A nanobody against a bacterial CdiI immunity protein

The starting design was a 120-residue nanobody, set against a largely helical face of a bacterial CdiI immunity protein domain-containing protein.

Target sequence: MVLEDLIEMLESTDSNTVVKNGFNHPHSYRGFYRDLAFEPARNVRVEDMLADARSALGETFEGWKGGDYTMGRYTECWLSIEGESSGEILGRLLVTYMLGDVA

Starting binder: EVQLAESGGGLVEPGGSLRLSCAASGRDFKILFMGWGRQAPGKQRELVATIFLHGSITYVDSVKGRFTISRDNAKNTVYLQMNSLKPEDTAVYYCNAFAVVGGEPGTPSWGQGTQVTVSS

Modelled complex:
Amino acid sequence: MVLEDLIEMLESTDSNTVVKNGFNHPHSYRGFYRDLAFEPARNVRVEDMLADARSALGETFEGWKGGDYTMGRYTECWLSIEGESSGEILGRLLVTYMLGDVA
Amino acid sequence: EVQLAESGGGLVEPGGSLRLSCAASGRDFKILFMGWGRQAPGKQRELVATIFLHGSITYVDSVKGRFTISRDNAKNTVYLQMNSLKPEDTAVYYCNAFAVVGGEPGTPSWGQGTQVTVSS
């Protein structure tokens, strides 16, 4: 999911909504340093996820093995897992939530 | 409120192809994403593919390389090209969308479903 789509989706959702399986803490993605990753977080508000997503737009992050990577509107976003070099595509998780498929 | 109209389901042999279509209609709406879910007998509905307003695309791992989602923005229509179909792709396929209507928070919509059967 590109960062522009992530931000717009969160902007279109009730800011007080609590997401059971959400995210926080943007950083450079270990699987591809030019991409953006977020840490998994439980019971986070849309308002807080949106703030973290917005803070990443135009921001420069240090990659895991060094180097500087600036995040843009079309930067791909991932959900990171600690100790892994790869993460889950954030878009699949968010779509599941936005469609109300929470059973 | 957004209405979704699906078409293109049917019966095909293993290795065959189908193309599903879904058109969105309504008044004063903006679609943030459209896509497809499917539900096989005795299973929970799963997301298959999604295309977002700014070009993001997602697939479930079991269809990567075989299914392709695309859209026609002028017609508010999404397509699912399903190639190399397997018996395990047999399901009711549902179109979905997430849309903002009249400046309200976005809401989900689901279509009525179209049956896809992959069988000898």

All structures and outcomes here were computed, by comparing predicted interfaces, and none was measured. Numbering is sequential along each chain and follows no antibody scheme.

On one side, the binder's H54 and S56 in CDR2, with K30 in CDR1, met the target's acidic E4, D5 and E8. Alongside them, binder residues F33, L47, F52, F98 and W110 covered a hydrophobic patch formed by the target's M9, V95, M98 and L99.

Mutant 1. H54N with P108Y: a worse binder than the start, by prediction. N54 kept the histidine's contacts and added a hydrogen bond to target D5, while Y108 reached target M98 as well as L99. Binder L32, however, came off target E8. These contacts did not clearly explain the decline, and the starting design remained the current lead.

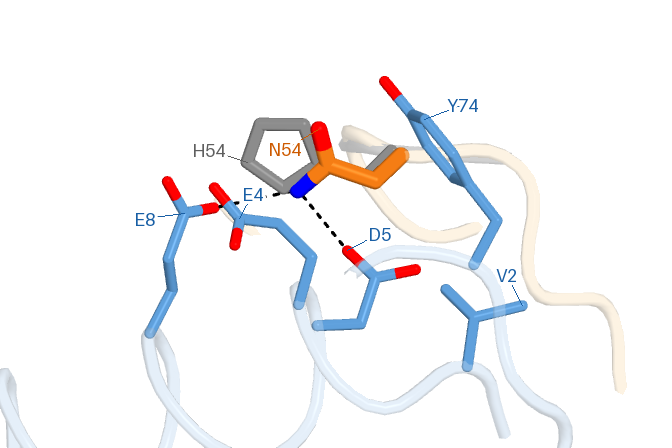
H54N near target E4, D5 and E8, with the old side chain gray, the new one orange and target residues blue. These views use one predicted model apiece and draw its polar contacts as dashes; the description keeps to bonds found in a majority of the models.

Mutant 2. The sequence containing H54G and P105Y was predicted to bind more loosely than the current lead. Glycine kept the backbone hydrogen bond to target D5 but gave up the packing against E4 and D5 and the bond to E8. That loss may have outweighed the new contact of Y105 with target S12 and T13.

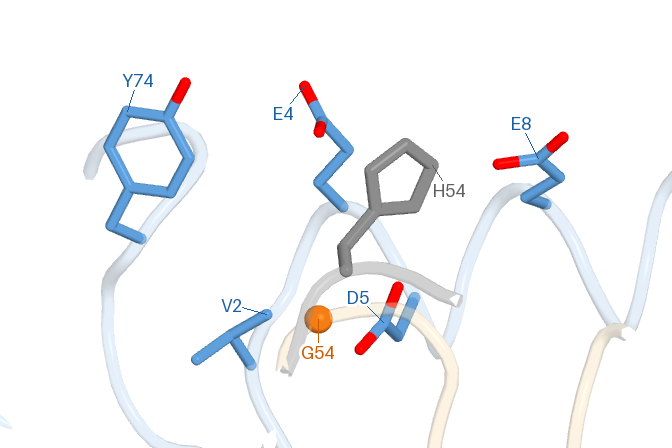
H54G beside target E4, D5 and E8.

Mutant 3. The N96W variant engaged the target far less strongly than the current lead did, as modelled. In CDR3, tryptophan touched target V95 as well as L99, but binder F33 lost L99 and binder L32 lost target M9. The large ring probably crowded its neighbours off the hydrophobic patch.

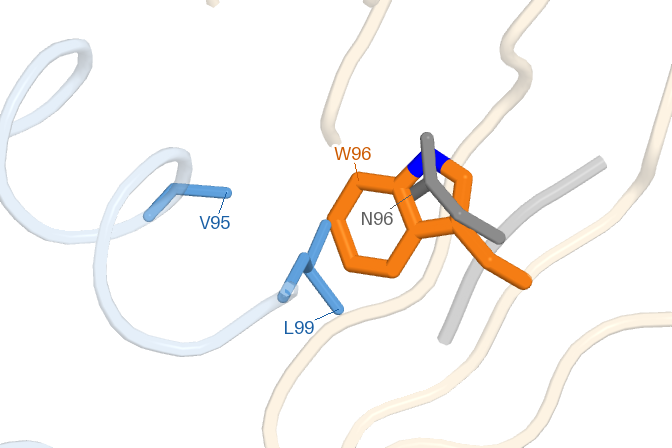
N96W with target V95 and L99.

Mutant 4. L32I in CDR1: likely a better binder than the current lead, according to the prediction. Isoleucine still lay against target E8 and M9 and now reached S12, while binder L53 and H54 settled against E8. Branching closer to the backbone seemed to suit this helix. This mutant became the current lead.

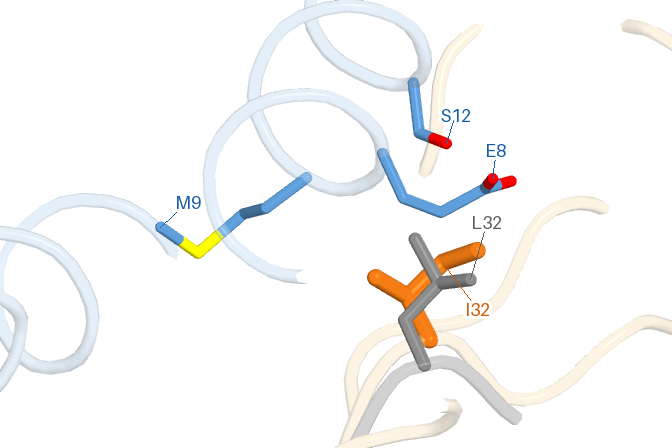
L32I with target E8, M9 and S12.

Mutant 5. H54N, V100Q and P105Q together: a worse predicted binder. N54 gained a hydrogen bond to target D5 but no longer rested on E8, while the CDR3 glutamines preserved the contacts with target S12 and D14. The shorter side chain at 54 was a plausible cause, although it was never tested alone.

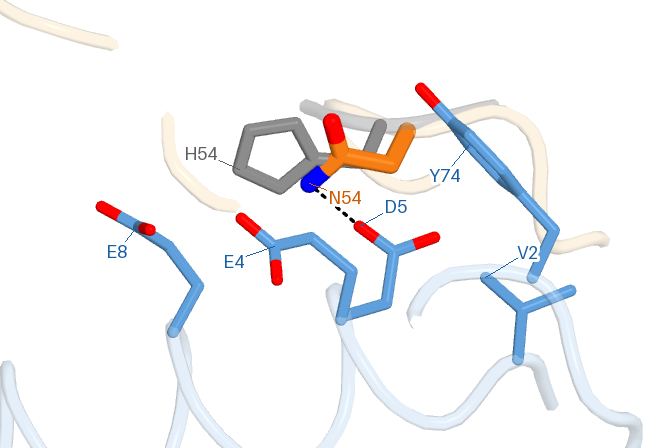
H54N among target V2, E4, D5 and E8.

Mutant 6. The sequence containing H54Q bound with about the same computed tightness as the current lead. Glutamine stayed against target E4 and D5 and exchanged packing on E8 for a hydrogen bond. It apparently had the reach and polarity to stand in for histidine, but it was not carried forward.

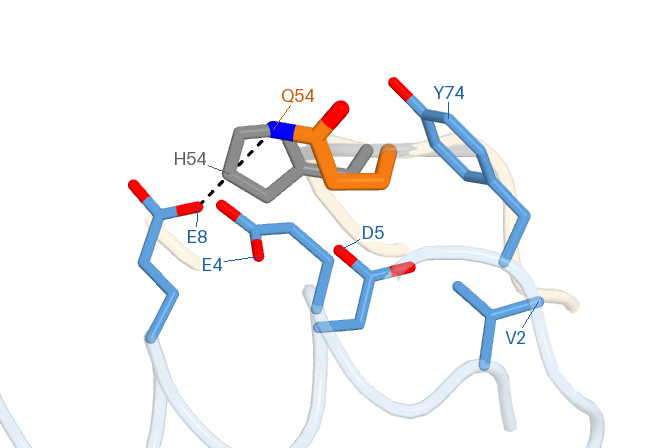
H54Q near target E4, D5 and E8.

Mutant 7. The F98L variant was expected to engage the target less strongly than the current lead. The CDR3 phenylalanine had lain against target S12 and M98, whereas leucine only grazed M9. Hydrophobicity alone seemed insufficient without the reach of the ring.

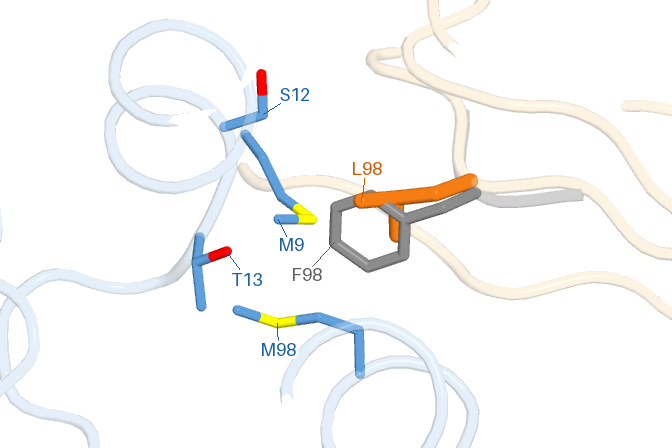
F98L with target M9, S12, T13 and M98.

Mutant 8. L53F with F98Y: predicted to be about on par with the current lead. Y98 held on to target M98 and hydrogen-bonded to T13, while F53 made only glancing contact with D5 and E8, which leucine had engaged. A gain may have offset a loss, or both may have been neutral. Neither substitution was kept.

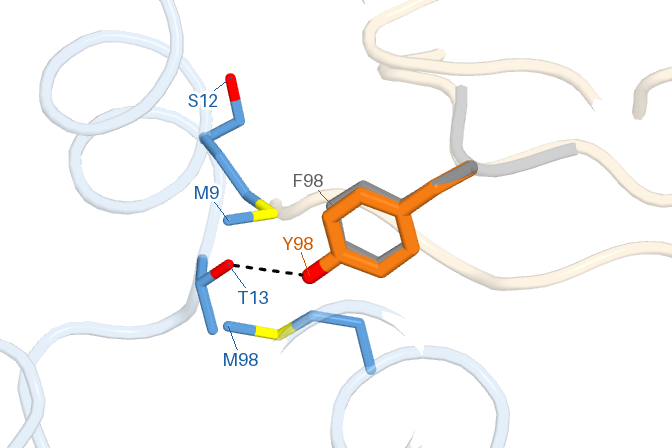
F98Y beside target M9, S12, T13 and M98.

Mutant 9. M34T with G106A: a better binder in the prediction. In CDR3, A106 retained the backbone hydrogen bond to target S12 and added packing there, plausibly through its methyl group. Position 34 in CDR1 had no consistent target contact before or after, though an indirect effect was possible. Both substitutions entered the current lead.

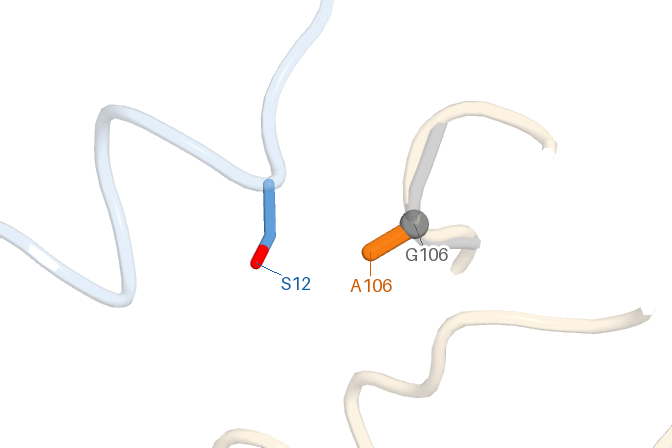
G106A next to target S12.

Mutant 10. The sequence containing L53R, T58L and P105L was modelled as binding more tightly. R53 formed a salt bridge with target E8, as binder K30 lost its own. L58 reached target G91, where threonine had made no lasting contact, and L105 spread across S12, T13 and D14, where proline had met only D14. Charge pairing and broader packing could both have helped, and all three substitutions were carried forward.

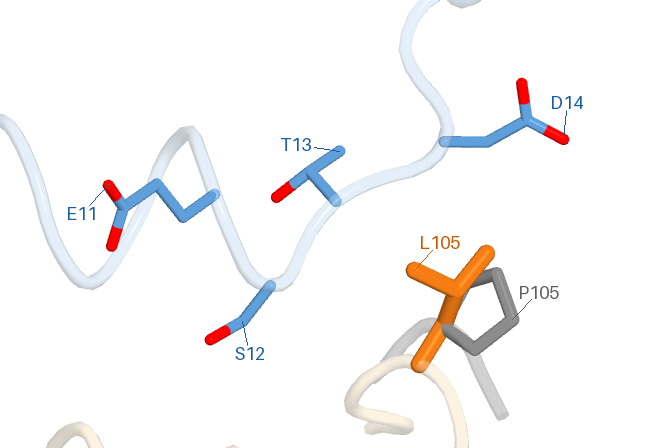
P105L along target E11, S12, T13 and D14.

Mutant 11. The variant with S56P and L105S engaged the target far less strongly than the current lead, by computation. S56 had hydrogen-bonded to target D5 and the backbone of V2. Proline, with neither a hydroxyl nor a backbone NH, lay against target E76 and I89 instead, suggesting that the binder had shifted. Meanwhile, S105 gave up the leucine's packing and merely brushed target S12.

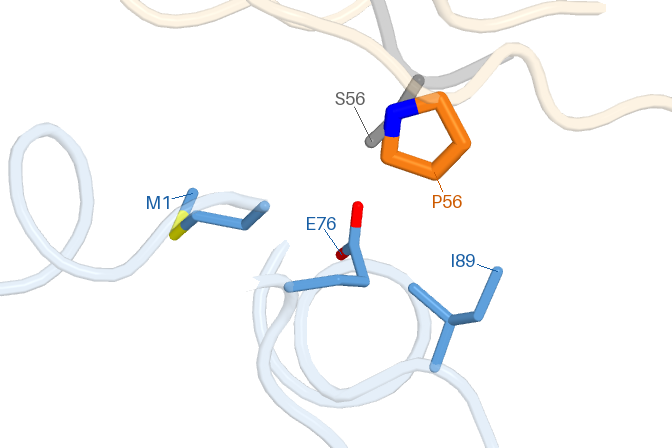
S56P with target M1, E76 and I89, the old binder laid onto the new pose.

Mutant 12. F52N, H54R and L105H in the binder: expected to bind far more poorly than the current lead. F52 had spanned target M1, D5, M9 and V95, but asparagine offered only a hydrogen bond to D5. R54 formed salt bridges with target E4, D5 and E8, and H105 kept T13 and D14 but lost S12. The added charge pairs perhaps could not make up for the missing ring.

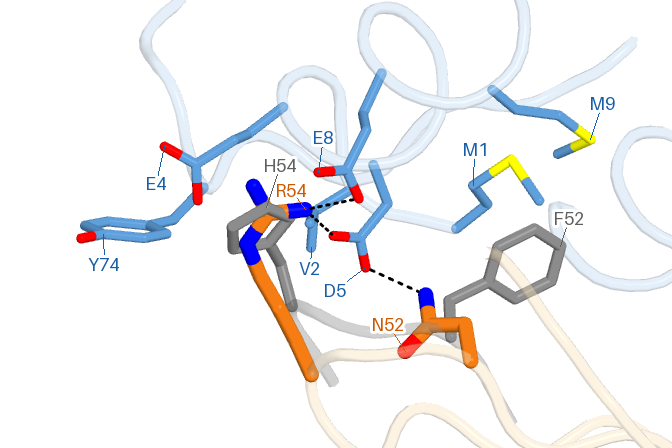
H54R and F52N with target M1, E4, D5, E8 and M9.

Mutant 13. I32Q, N96V and F98Q: a far worse binder, as predicted. Q32 traded packing for hydrogen bonds at target E8 and S12, V96 scarcely reached L99, and Q98 still touched target M98. Binder F33 and T50 also lost contacts on the hydrophobic patch. Putting polar amides in place of nonpolar side chains probably hurt, but no single substitution could be blamed.

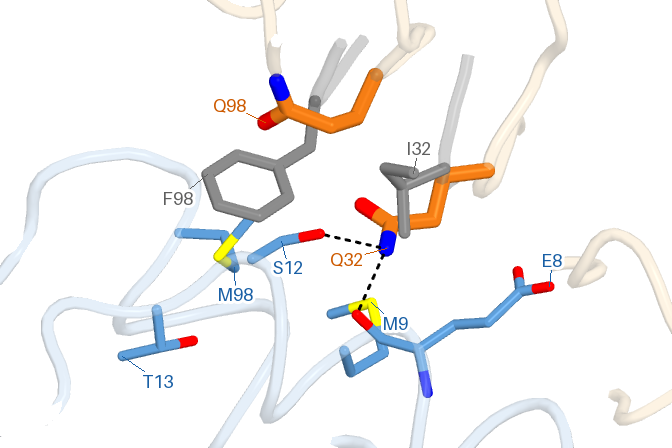
I32Q and F98Q with target E8, M9, S12, T13 and M98.

Mutant 14. The sequence containing F52E, G55L and F98V was predicted to bind far more loosely. It could not be placed reliably on the target, so its contacts were unknown. Plausible costs included removing both rings from the hydrophobic patch, and putting a negative charge and a bulky leucine near target D5.

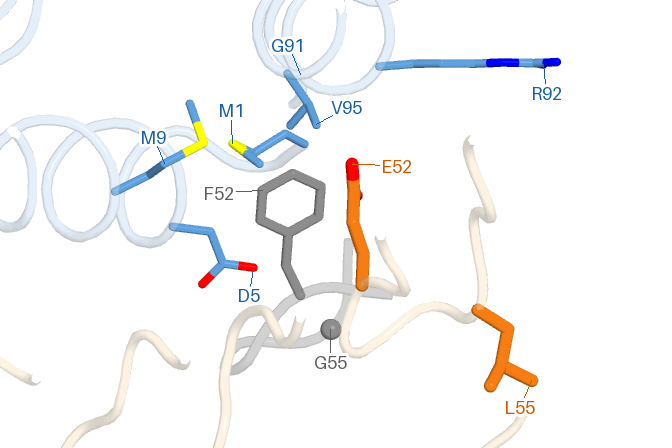
F52E and G55L with target M1, D5, M9 and V95.

Mutant 15. The A97V variant, as modelled, engaged the target about as strongly as the current lead did. Either side chain at this CDR3 position only skimmed target L99, so the added bulk probably had little to act on. The alanine stayed.

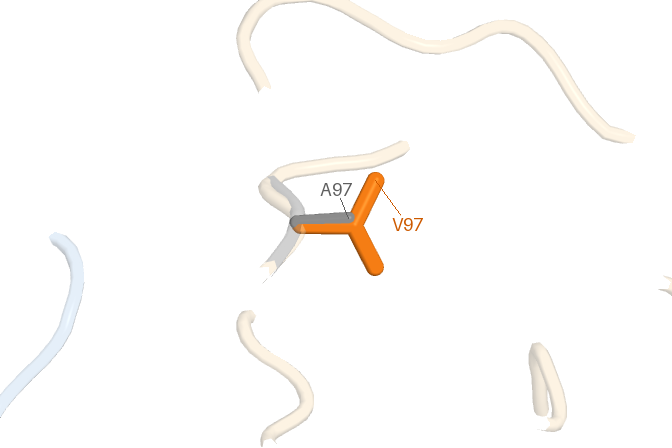
A97V, with no target residue close enough to be drawn.

Mutant 16. F52S, L58I and F98H in the binder: likely a far poorer binder than the current lead, on the prediction. No trustworthy arrangement of the complex emerged, so new contacts could not explain the result. Both phenylalanines had covered target methionines, and their more polar replacements presumably suited that surface badly.

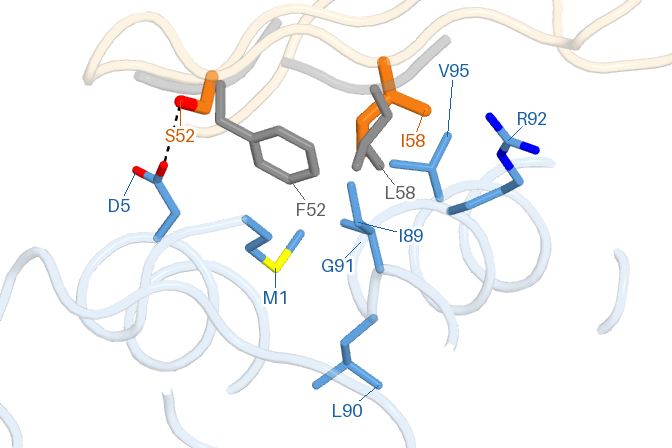
F52S and L58I with target M1, D5, G91, R92 and V95.

The best design overall was mutant 10, which carried L32I, M34T, L53R, T58L, P105L and G106A. It was predicted to bind far better than the start, with a confidently modelled interface.

Final binder: EVQLAESGGGLVEPGGSLRLSCAASGRDFKIIFTGWGRQAPGKQRELVATIFRHGSILYVDSVKGRFTISRDNAKNTVYLQMNSLKPEDTAVYYCNAFAVVGGELATPSWGQGTQVTVSS

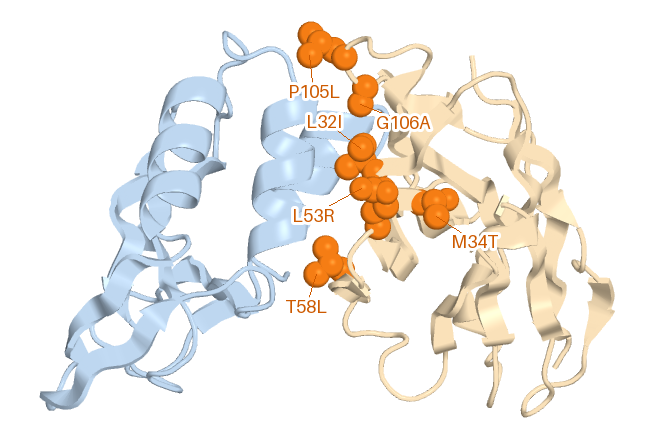
The whole final complex, with the target pale blue, the binder pale orange and side chains that differ from the start as orange spheres.

So what did this target want from a binder? Over its hydrophobic patch, the predictions favored aromatic rings at binder positions 52 and 98, with isoleucine at 32 and the untested F33, L47 and W110 alongside. The case for F98 was direct, whereas F52 was only ever changed with other residues. At the acidic helix, they favored a hydrogen-bonding CDR2, with histidine or glutamine at 54 and with G55 and S56 retained. Arginine at 53, leucines at 58 and 105, alanine at 106 and threonine at 34 were favored in combination, with their individual shares unresolved.

The predictions argued against tryptophan at 96 and leucine at 98. Less directly, they also argued against shortening residue 54, putting proline at 56, or replacing the nonpolar side chains at 32, 52 and 98 with strongly polar ones, even where new hydrogen bonds appeared.